# Changing a nanobody's interface with a Synergistaceae PLAT domain-containing protein

Target sequence, possibly one domain of the protein: MILEKDLIFCEGKELSGGDAATDVIDLVKGGDAIGDEMYFVGVCSAAGAGGTSAVFSLETSDASDFSTKKALYRSDEVTLAELTAGKKLFAVRVPRGCKRYLRGYIDVTGTFTAGKVDMFLVEGDHHSYEDL

Starting nanobody: QVQLVESGGSLVQPGGSLRLSCAASGRTLRILVMGWFRQAPGKEREFVAAINLFFGDTNYADSAKGRFTLSRDNTKNTVYLQMNSLKPDDTAVYYCAASRKMSLEFDDGEYTYWGQGTQVTVSS

Here is the predicted structure of the unmutated complex.
Amino acid sequence: MILEKDLIFCEGKELSGGDAATDVIDLVKGGDAIGDEMYFVGVCSAAGAGGTSAVFSLETSDASDFSTKKALYRSDEVTLAELTAGKKLFAVRVPRGCKRYLRGYIDVTGTFTAGKVDMFLVEGDHHSYEDL
Amino acid sequence: QVQLVESGGSLVQPGGSLRLSCAASGRTLRILVMGWFRQAPGKEREFVAAINLFFGDTNYADSAKGRFTLSRDNTKNTVYLQMNSLKPDDTAVYYCAASRKMSLEFDDGEYTYWGQGTQVTVSS
């Protein structure tokens, strides 16, 4: 099943690279089946330096090159002070409306000289309405 | 690629207290839940407590509620189980476990990584 619980958009992606897309995840069967038990998660894997802030998005498209794209989620602004190693930056349930392809996207403000983030999908085994 | 190391197991008298630690190392950024299980001789491994490292919520087995407190230090990738009012029935090997799922799980089959265990013995 392509919807593995450890689907990775990026590991150690450098903020010094500026505004950038992550790797693409191909859902194959489309997005409506993914939204019930999947989370989009971002963590800071190395402390930021030099920049001001970053915003992280989950994008979807019917085209693998993202020529037609839609943002499903956009984080709050994550400040330089919040970009510390090990920090859990966001975790959100994947919204309805996923197309075939998903990717993360990073918008930076300022010029980062250091900082790395990991972004990935994870499965929850219980529906949020059951709250185990 | 993730290692869990328990410490703090000891012999204590009934009514005593003990603090267990579990330190995670390796590729720990993908760990979202950490918990404790225990296994007494001749019994099945049972859930004790778990904490979500992202949201901070906890869950406890009925046998632990009111006596045990699970806490975390994300800067050290460590969780702590404070055990108070210990009873002989608490005697077991206590195992740290970690999950890459978002949900707090009671079923030990849902935990990917396990520590070696630390012995807790409560006897007069």

The site is mostly beta strand, with the target's hydrophobic Val41, Val43, Phe90, Phe120 and Val122 accompanied by charged Glu11, Lys88 and Glu123. The nanobody initially meets it through Leu29, Arg30 and Leu32 in CDR1 and Phe54 in CDR2, while CDR3 reaches the target's Glu123 and the loop beyond. Numbering runs sequentially along each chain, without an antibody scheme.

All structures and binding effects here are computed, and only experiments could confirm them. Each trial modifies the incumbent, the best design so far, and is compared with it.

## Trial 1: Arg30Asn and Glu105Arg

Arg30Asn with Glu105Arg ranks worse. Binder Arg30 lies against target Ile8 and Phe120 and pairs with Glu11, while binder Glu105 sits near the like-charged target Asp125. The variant has no reliable pose. The shorter asparagine may give up packing, but either change could be responsible.

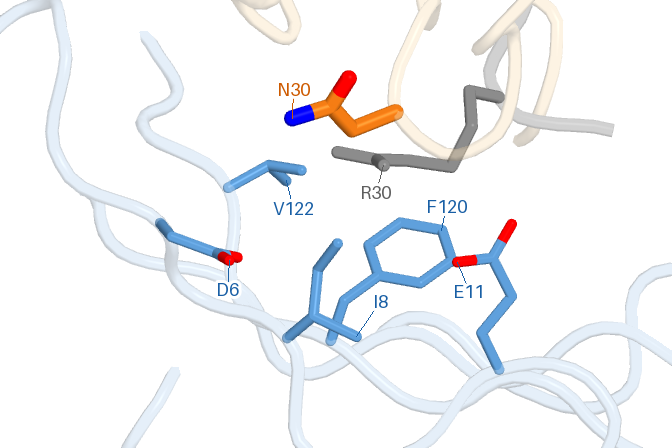
Arg30Asn near target Ile8, Glu11 and Phe120, with the old side chain gray, the new one orange and target residues blue. Only one of the repeated predictions is pictured each time, with dashes for its possible hydrogen bonds; the text goes by what most predictions agree on, which may be fewer bonds.

## Trial 2: Leu32Phe

Leu32Phe ranks better and becomes the incumbent. Leucine reaches only target Val122, whereas phenylalanine also meets Val41, Lys88 and Phe120. The broader ring probably covers this largely hydrophobic patch more fully. Nearby, binder Phe54 gives up its contact with target Val41.

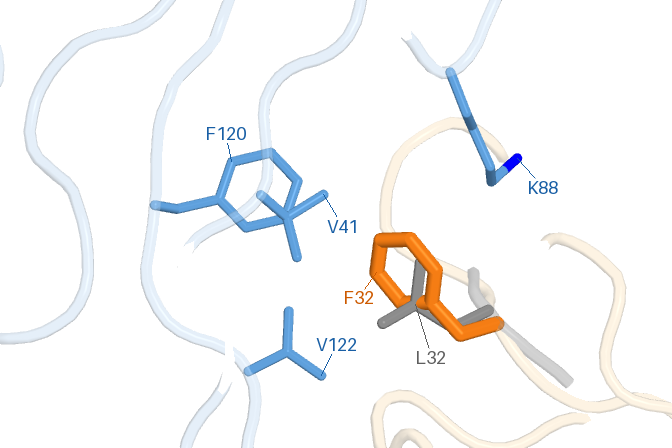
Leu32Phe among target Val41, Lys88, Phe120 and Val122.

## Trial 3: Phe54Leu

With Phe54Leu, the design ranks far worse. The original ring rests on target Lys88, Phe90 and Ala91, and the variant cannot be placed confidently. Since leucine is also nonpolar, shape seems to matter here as well as hydrophobicity.

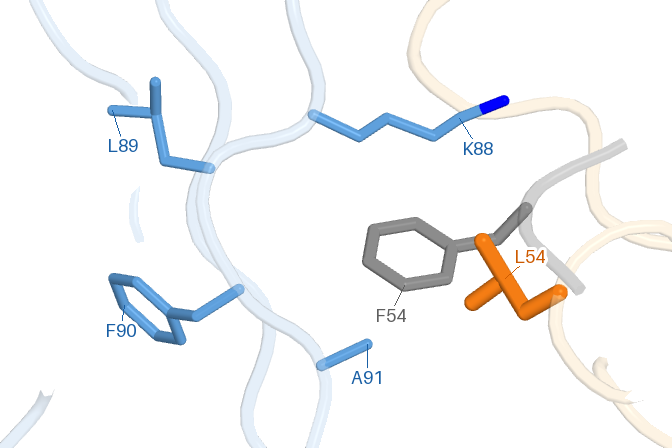
Phe54Leu beside target Lys88, Phe90 and Ala91.

## Trial 4: Ile31Val and Arg100Gly

Ile31Val plus Arg100Gly ranks about the same, so neither is kept. Both side chains at binder position 31 only graze target Lys88. The incumbent's Arg100 forms a salt bridge with target Glu4, whereas glycine just brushes Val122, suggesting that the bridge is dispensable.

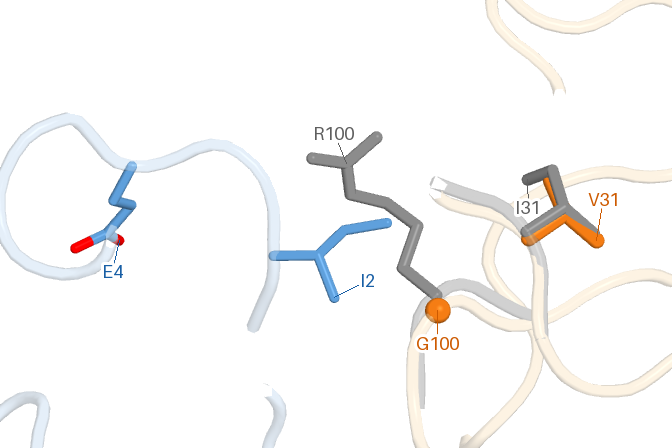
Arg100Gly and Ile31Val, with target Ile2 and Glu4.

## Trial 5: Leu29Tyr and Ser103Pro

Together, Leu29Tyr and Ser103Pro rank far worse. Binder Leu29 sits against target Val43, Ser45 and Gly86, and binder Ser103 against target Gly124 and Asp125. No dependable pose emerges afterward. Tyrosine may be too bulky, or proline may distort CDR3.

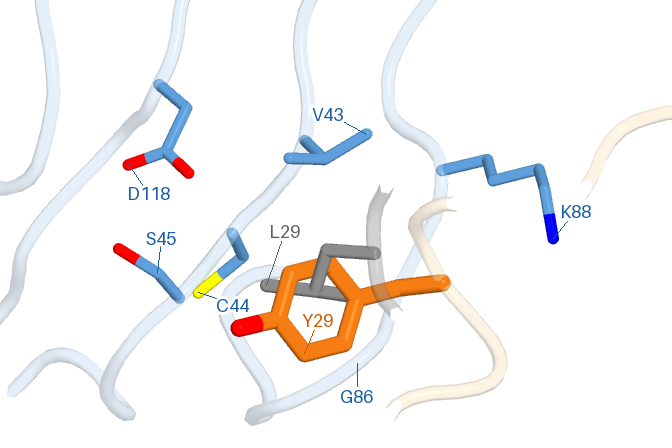
Leu29Tyr near target Val43, Ser45 and Gly86.

## Trial 6: Phe32Gly

Phe32Gly ranks far worse. It removes the ring that spans target Val41, Lys88, Phe120 and Val122, and the nanobody's placement becomes uncertain. Glycine probably leaves this patch uncovered and may also loosen CDR1.

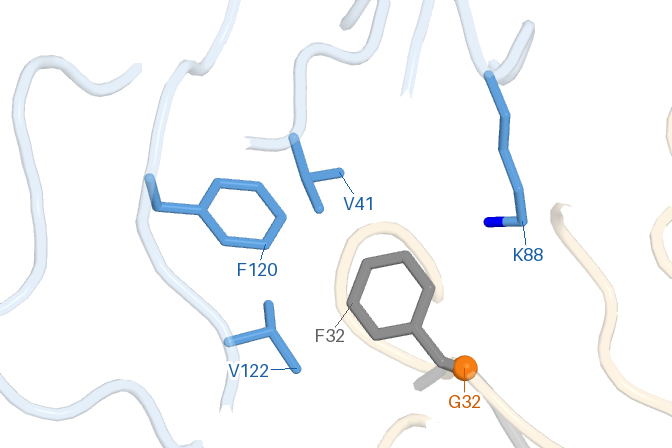
Phe32Gly facing target Val41, Lys88, Phe120 and Val122.

## Trial 7: Arg100Thr and Phe106Thr

The pair Arg100Thr and Phe106Thr ranks better, and both join Phe32 in the incumbent. Binder position 100 trades its salt bridge with target Glu4 for a light touch on Val122. Position 106 has no persistent target contact before or after. These contacts do not explain the gain, and neither change can be credited alone.

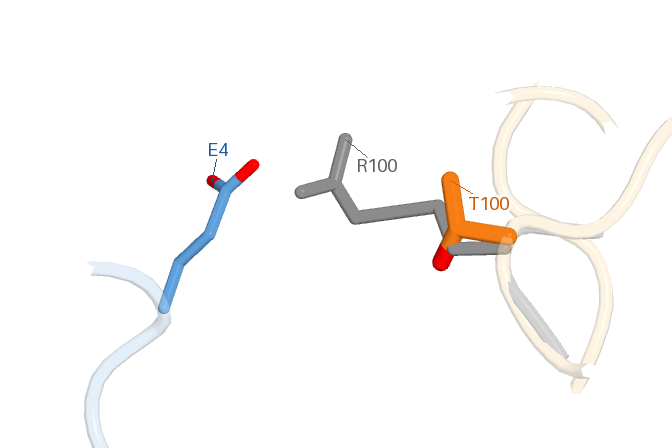
Arg100Thr beside target Glu4.

## Trial 8: Phe32Asp and Lys101Tyr

Combining Phe32Asp with Lys101Tyr ranks far worse. In the incumbent, Phe32 covers the patch around target Val41 and Phe120, and binder Lys101 leans on target Glu123. The variant gives no trustworthy pose. Burying aspartate against nonpolar residues is likely costly, and losing a positive charge beside Glu123 may contribute.

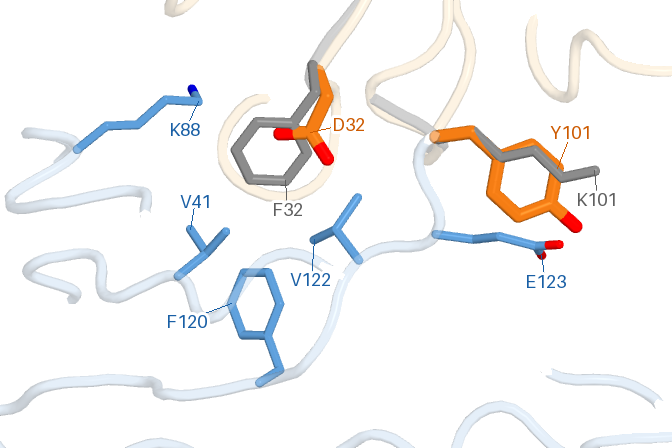
Phe32Asp and Lys101Tyr laid onto the earlier design's pose, with target Val41, Phe120, Val122 and Glu123.

## Trial 9: Leu29Ala

Leu29Ala leaves the ranking essentially unchanged and is not carried forward. Alanine retains target Val43 but loses Ser45 and Gly86. The backbones of binder Ala29 and Thr28 gain hydrogen bonds to target Lys88, and binder Lys101 gains a salt bridge with target Glu123. These may offset the lost packing.

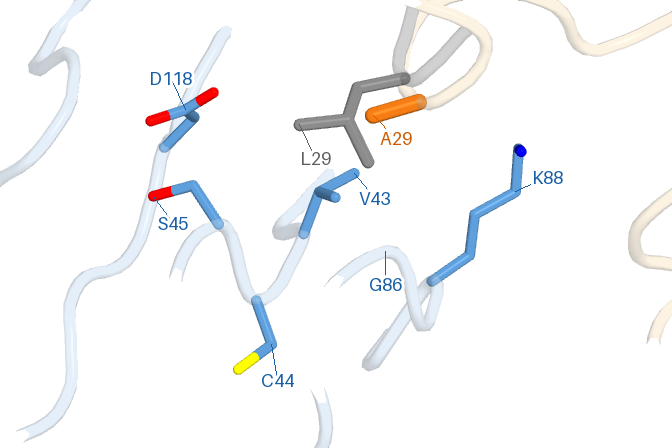
Leu29Ala with target Val43, Ser45, Gly86 and Lys88.

## Trial 10: Phe54Lys and Thr100Ser

Phe54Lys with Thr100Ser ranks far worse, and the complex cannot be modelled with confidence. Binder Thr100 only skims target Val122, whereas binder Phe54 rests on target Lys88, Phe90 and Ala91. Replacing that ring with a positive charge near Lys88 is the likelier cause, though it is not tested alone.

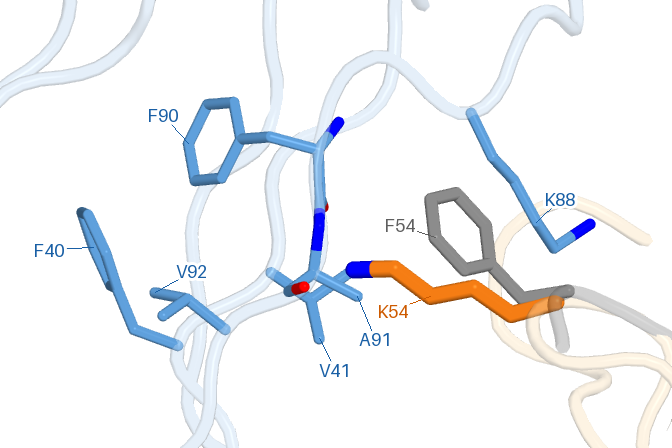
Phe54Lys laid onto the earlier design's pose, near target Lys88, Phe90 and Ala91.

## Trial 11: Leu29Phe

The Leu29Phe variant ranks worse. Leucine's contacts with target Val43, Ser45 and Gly86 give way to a glancing contact with Asp118. Given that alanine is tolerated, this spot appears to accept a smaller side chain more readily than an aromatic ring.

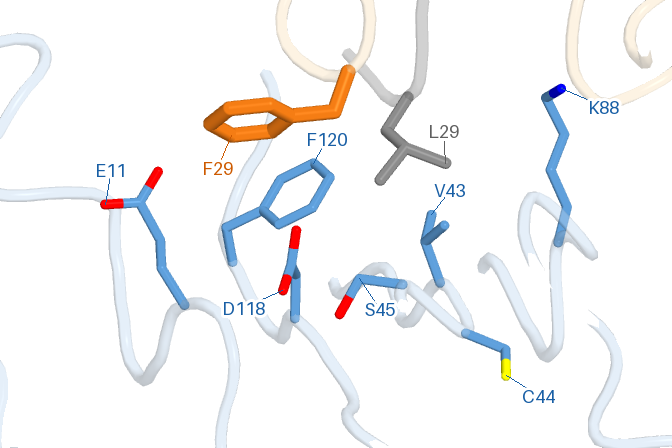
Leu29Phe near target Val43, Ser45 and Asp118.

## Trial 12: Ser103Glu

Ser103Glu ranks far worse. Serine lies against the target loop at Gly124 and Asp125, while the glutamate variant has no well-defined placement. A longer, negative side chain plausibly crowds that loop and repels Asp125.

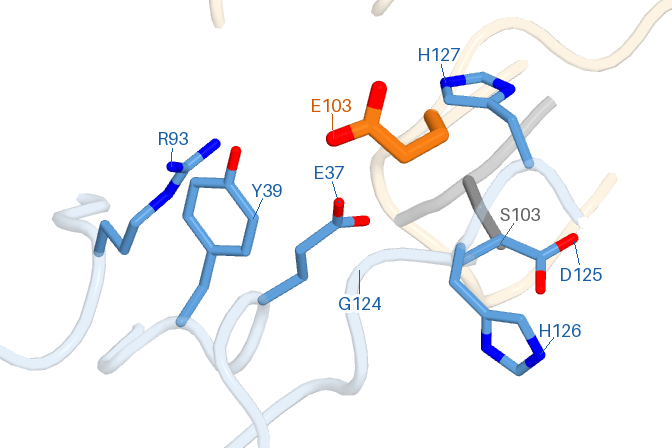
Ser103Glu beside target Gly124, Asp125 and His126.

## Trial 13: Phe32Met

Phe32Met ranks about level with the incumbent, so phenylalanine stays. Methionine keeps target Phe120 and Val122 but loses Val41 and Lys88, and the pose shifts. Binder Leu29 moves to target Ile8 and Glu11, and binder Arg27 pairs with that glutamate. A large, flexible hydrophobe thus seems workable in a different arrangement.

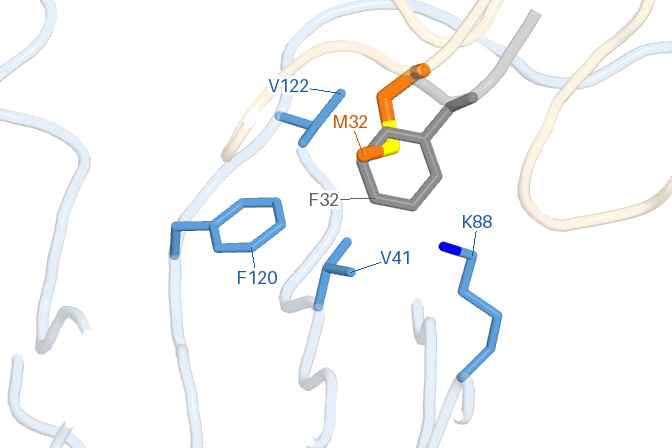
Phe32Met among target Val41, Lys88, Phe120 and Val122.

## Trial 14: Phe54Trp and Ser103Pro

With Phe54Trp and Ser103Pro, the design ranks far worse. Tryptophan keeps the old ring's partners and adds target Val41 and Val43, while proline still meets Gly124 and Asp125. Binder Phe32 loses target Lys88, but the contacts hardly explain so large a drop. Proline, also present in trial 5, is a suspect, although tryptophan is not cleared.

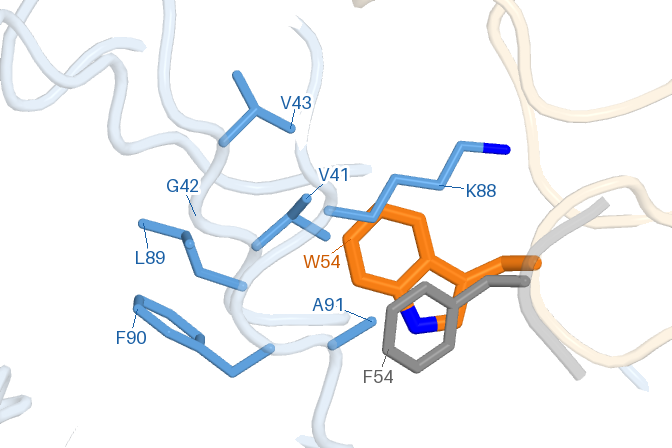
Phe54Trp with target Val41, Val43, Lys88, Phe90 and Ala91.

## Trial 15: Arg30Tyr

Arg30Tyr ranks far better and is carried forward. Arginine pairs with target Glu11 and rests on Phe120. Tyrosine keeps Phe120, adds packing against Leu3 and Asp118, and hydrogen bonds to Asp118. A ring with a polar tip seems well suited to this mixed surface.

Binder Arg27 takes over the Glu11 salt bridge. The binder also gains a backbone hydrogen bond from Thr28 to target Lys88 and a salt bridge from Lys101 to target Glu123.

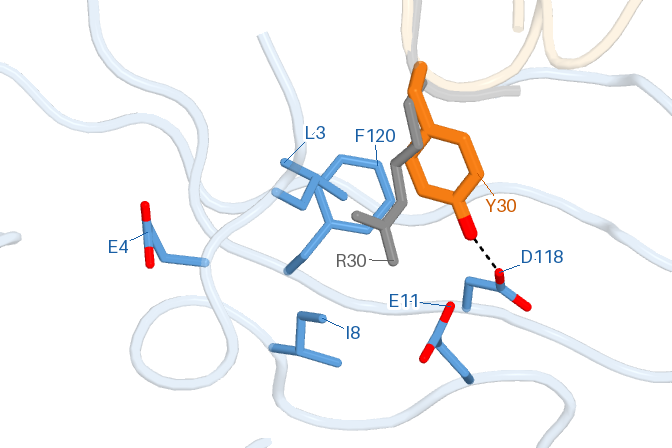
Arg30Tyr among target Leu3, Glu11, Asp118 and Phe120.

## Trial 16: Asp57Asn

Asp57Asn ranks far worse. In CDR2, aspartate touches and hydrogen bonds to target His126, whereas asparagine holds no lasting contact. The two are similar in size, which points to the carboxylate's charge or its ability to accept hydrogen bonds.

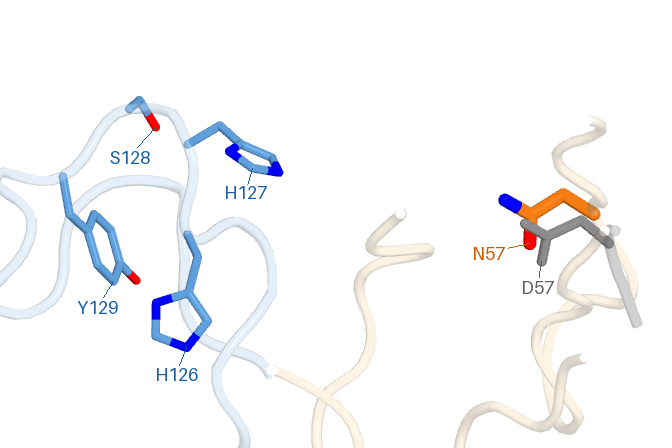
Asp57Asn near target His126 and Tyr129.

## Trial 17: Leu29Asp and Asp57Ala

Leu29Asp plus Asp57Ala ranks far worse, with no convincing pose. The first puts a charge where leucine meets target Val43, Ser45 and Gly86, and the second removes the group that bonds to target His126. Trial 16 suggests the latter could suffice, so the cost of Leu29Asp is unknown.

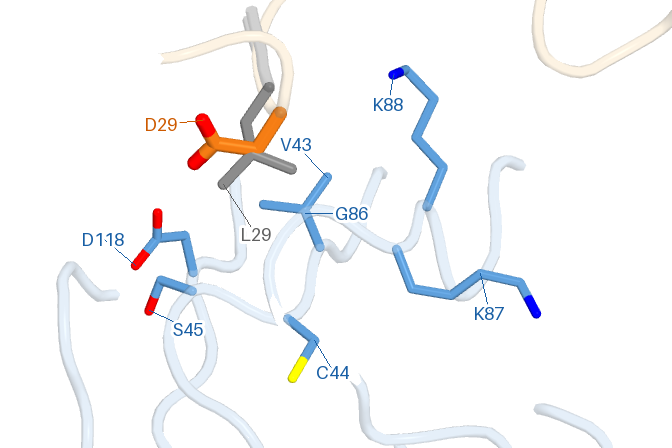
Leu29Asp beside target Val43, Ser45 and Gly86.

## Trial 18: Phe32Gly and Thr58Ile

Phe32Gly alongside Thr58Ile ranks far worse. Binder position 58 has no stable target contact either way, while position 32 loses all its packing. The backbone bonds from binder Thr28 and Ile31 to target Lys88 also disappear, so the ring may help seat CDR1. As in trial 6, glycine alone could account for the drop.

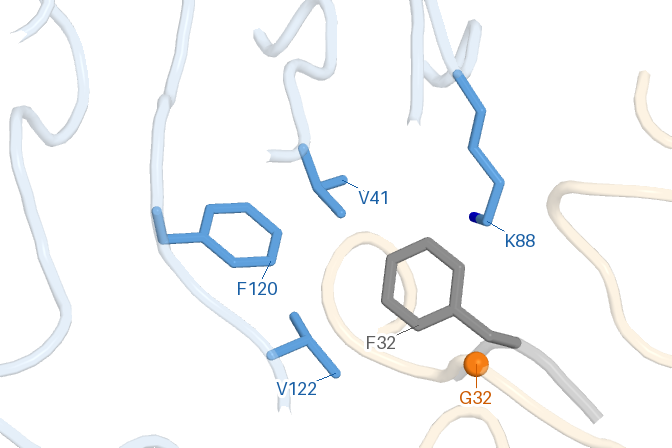
Phe32Gly with target Val41, Lys88, Phe120 and Val122.

## The final design and what the target wants

The best design comes from trial 15. It carries Arg30Tyr, Leu32Phe, Arg100Thr and Phe106Thr, ranks far better than the start, and has a confidently predicted interface.

Final nanobody: QVQLVESGGSLVQPGGSLRLSCAASGRTLYIFVMGWFRQAPGKEREFVAAINLFFGDTNYADSAKGRFTLSRDNTKNTVYLQMNSLKPDDTAVYYCAASTKMSLETDDGEYTYWGQGTQVTVSS

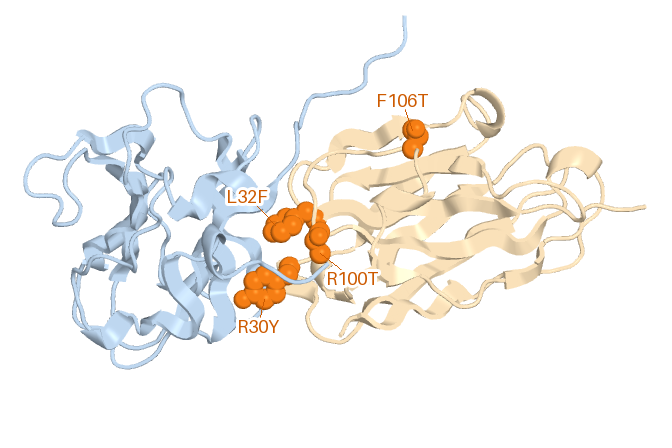
The final complex, with the target pale blue, the binder pale orange and side chains that differ from the start as orange spheres.

The predictions favor aromatic side chains across the target's strands: binder Tyr30 at target Leu3, Asp118 and Phe120; binder Phe32 over target Val41, Phe120 and Val122; and binder Phe54 along target Lys88 to Ala91. Methionine is tolerated at binder position 32, and leucine or alanine suits position 29.

Toward the target's loop, they favor binder Asp57 against target His126 and a small serine at binder position 103. Binder Lys101 and Met102 hold target Glu123 through a salt bridge and a backbone hydrogen bond, respectively, though neither is tested alone. Threonines at binder positions 100 and 106 are favored as a pair.

On the binder, the predictions argue against glycine at 32, leucine at 54, phenylalanine at 29, asparagine at 57 and glutamate at 103. Charges at 32 or 54 and proline at 103 also look risky, although that evidence comes only from paired changes.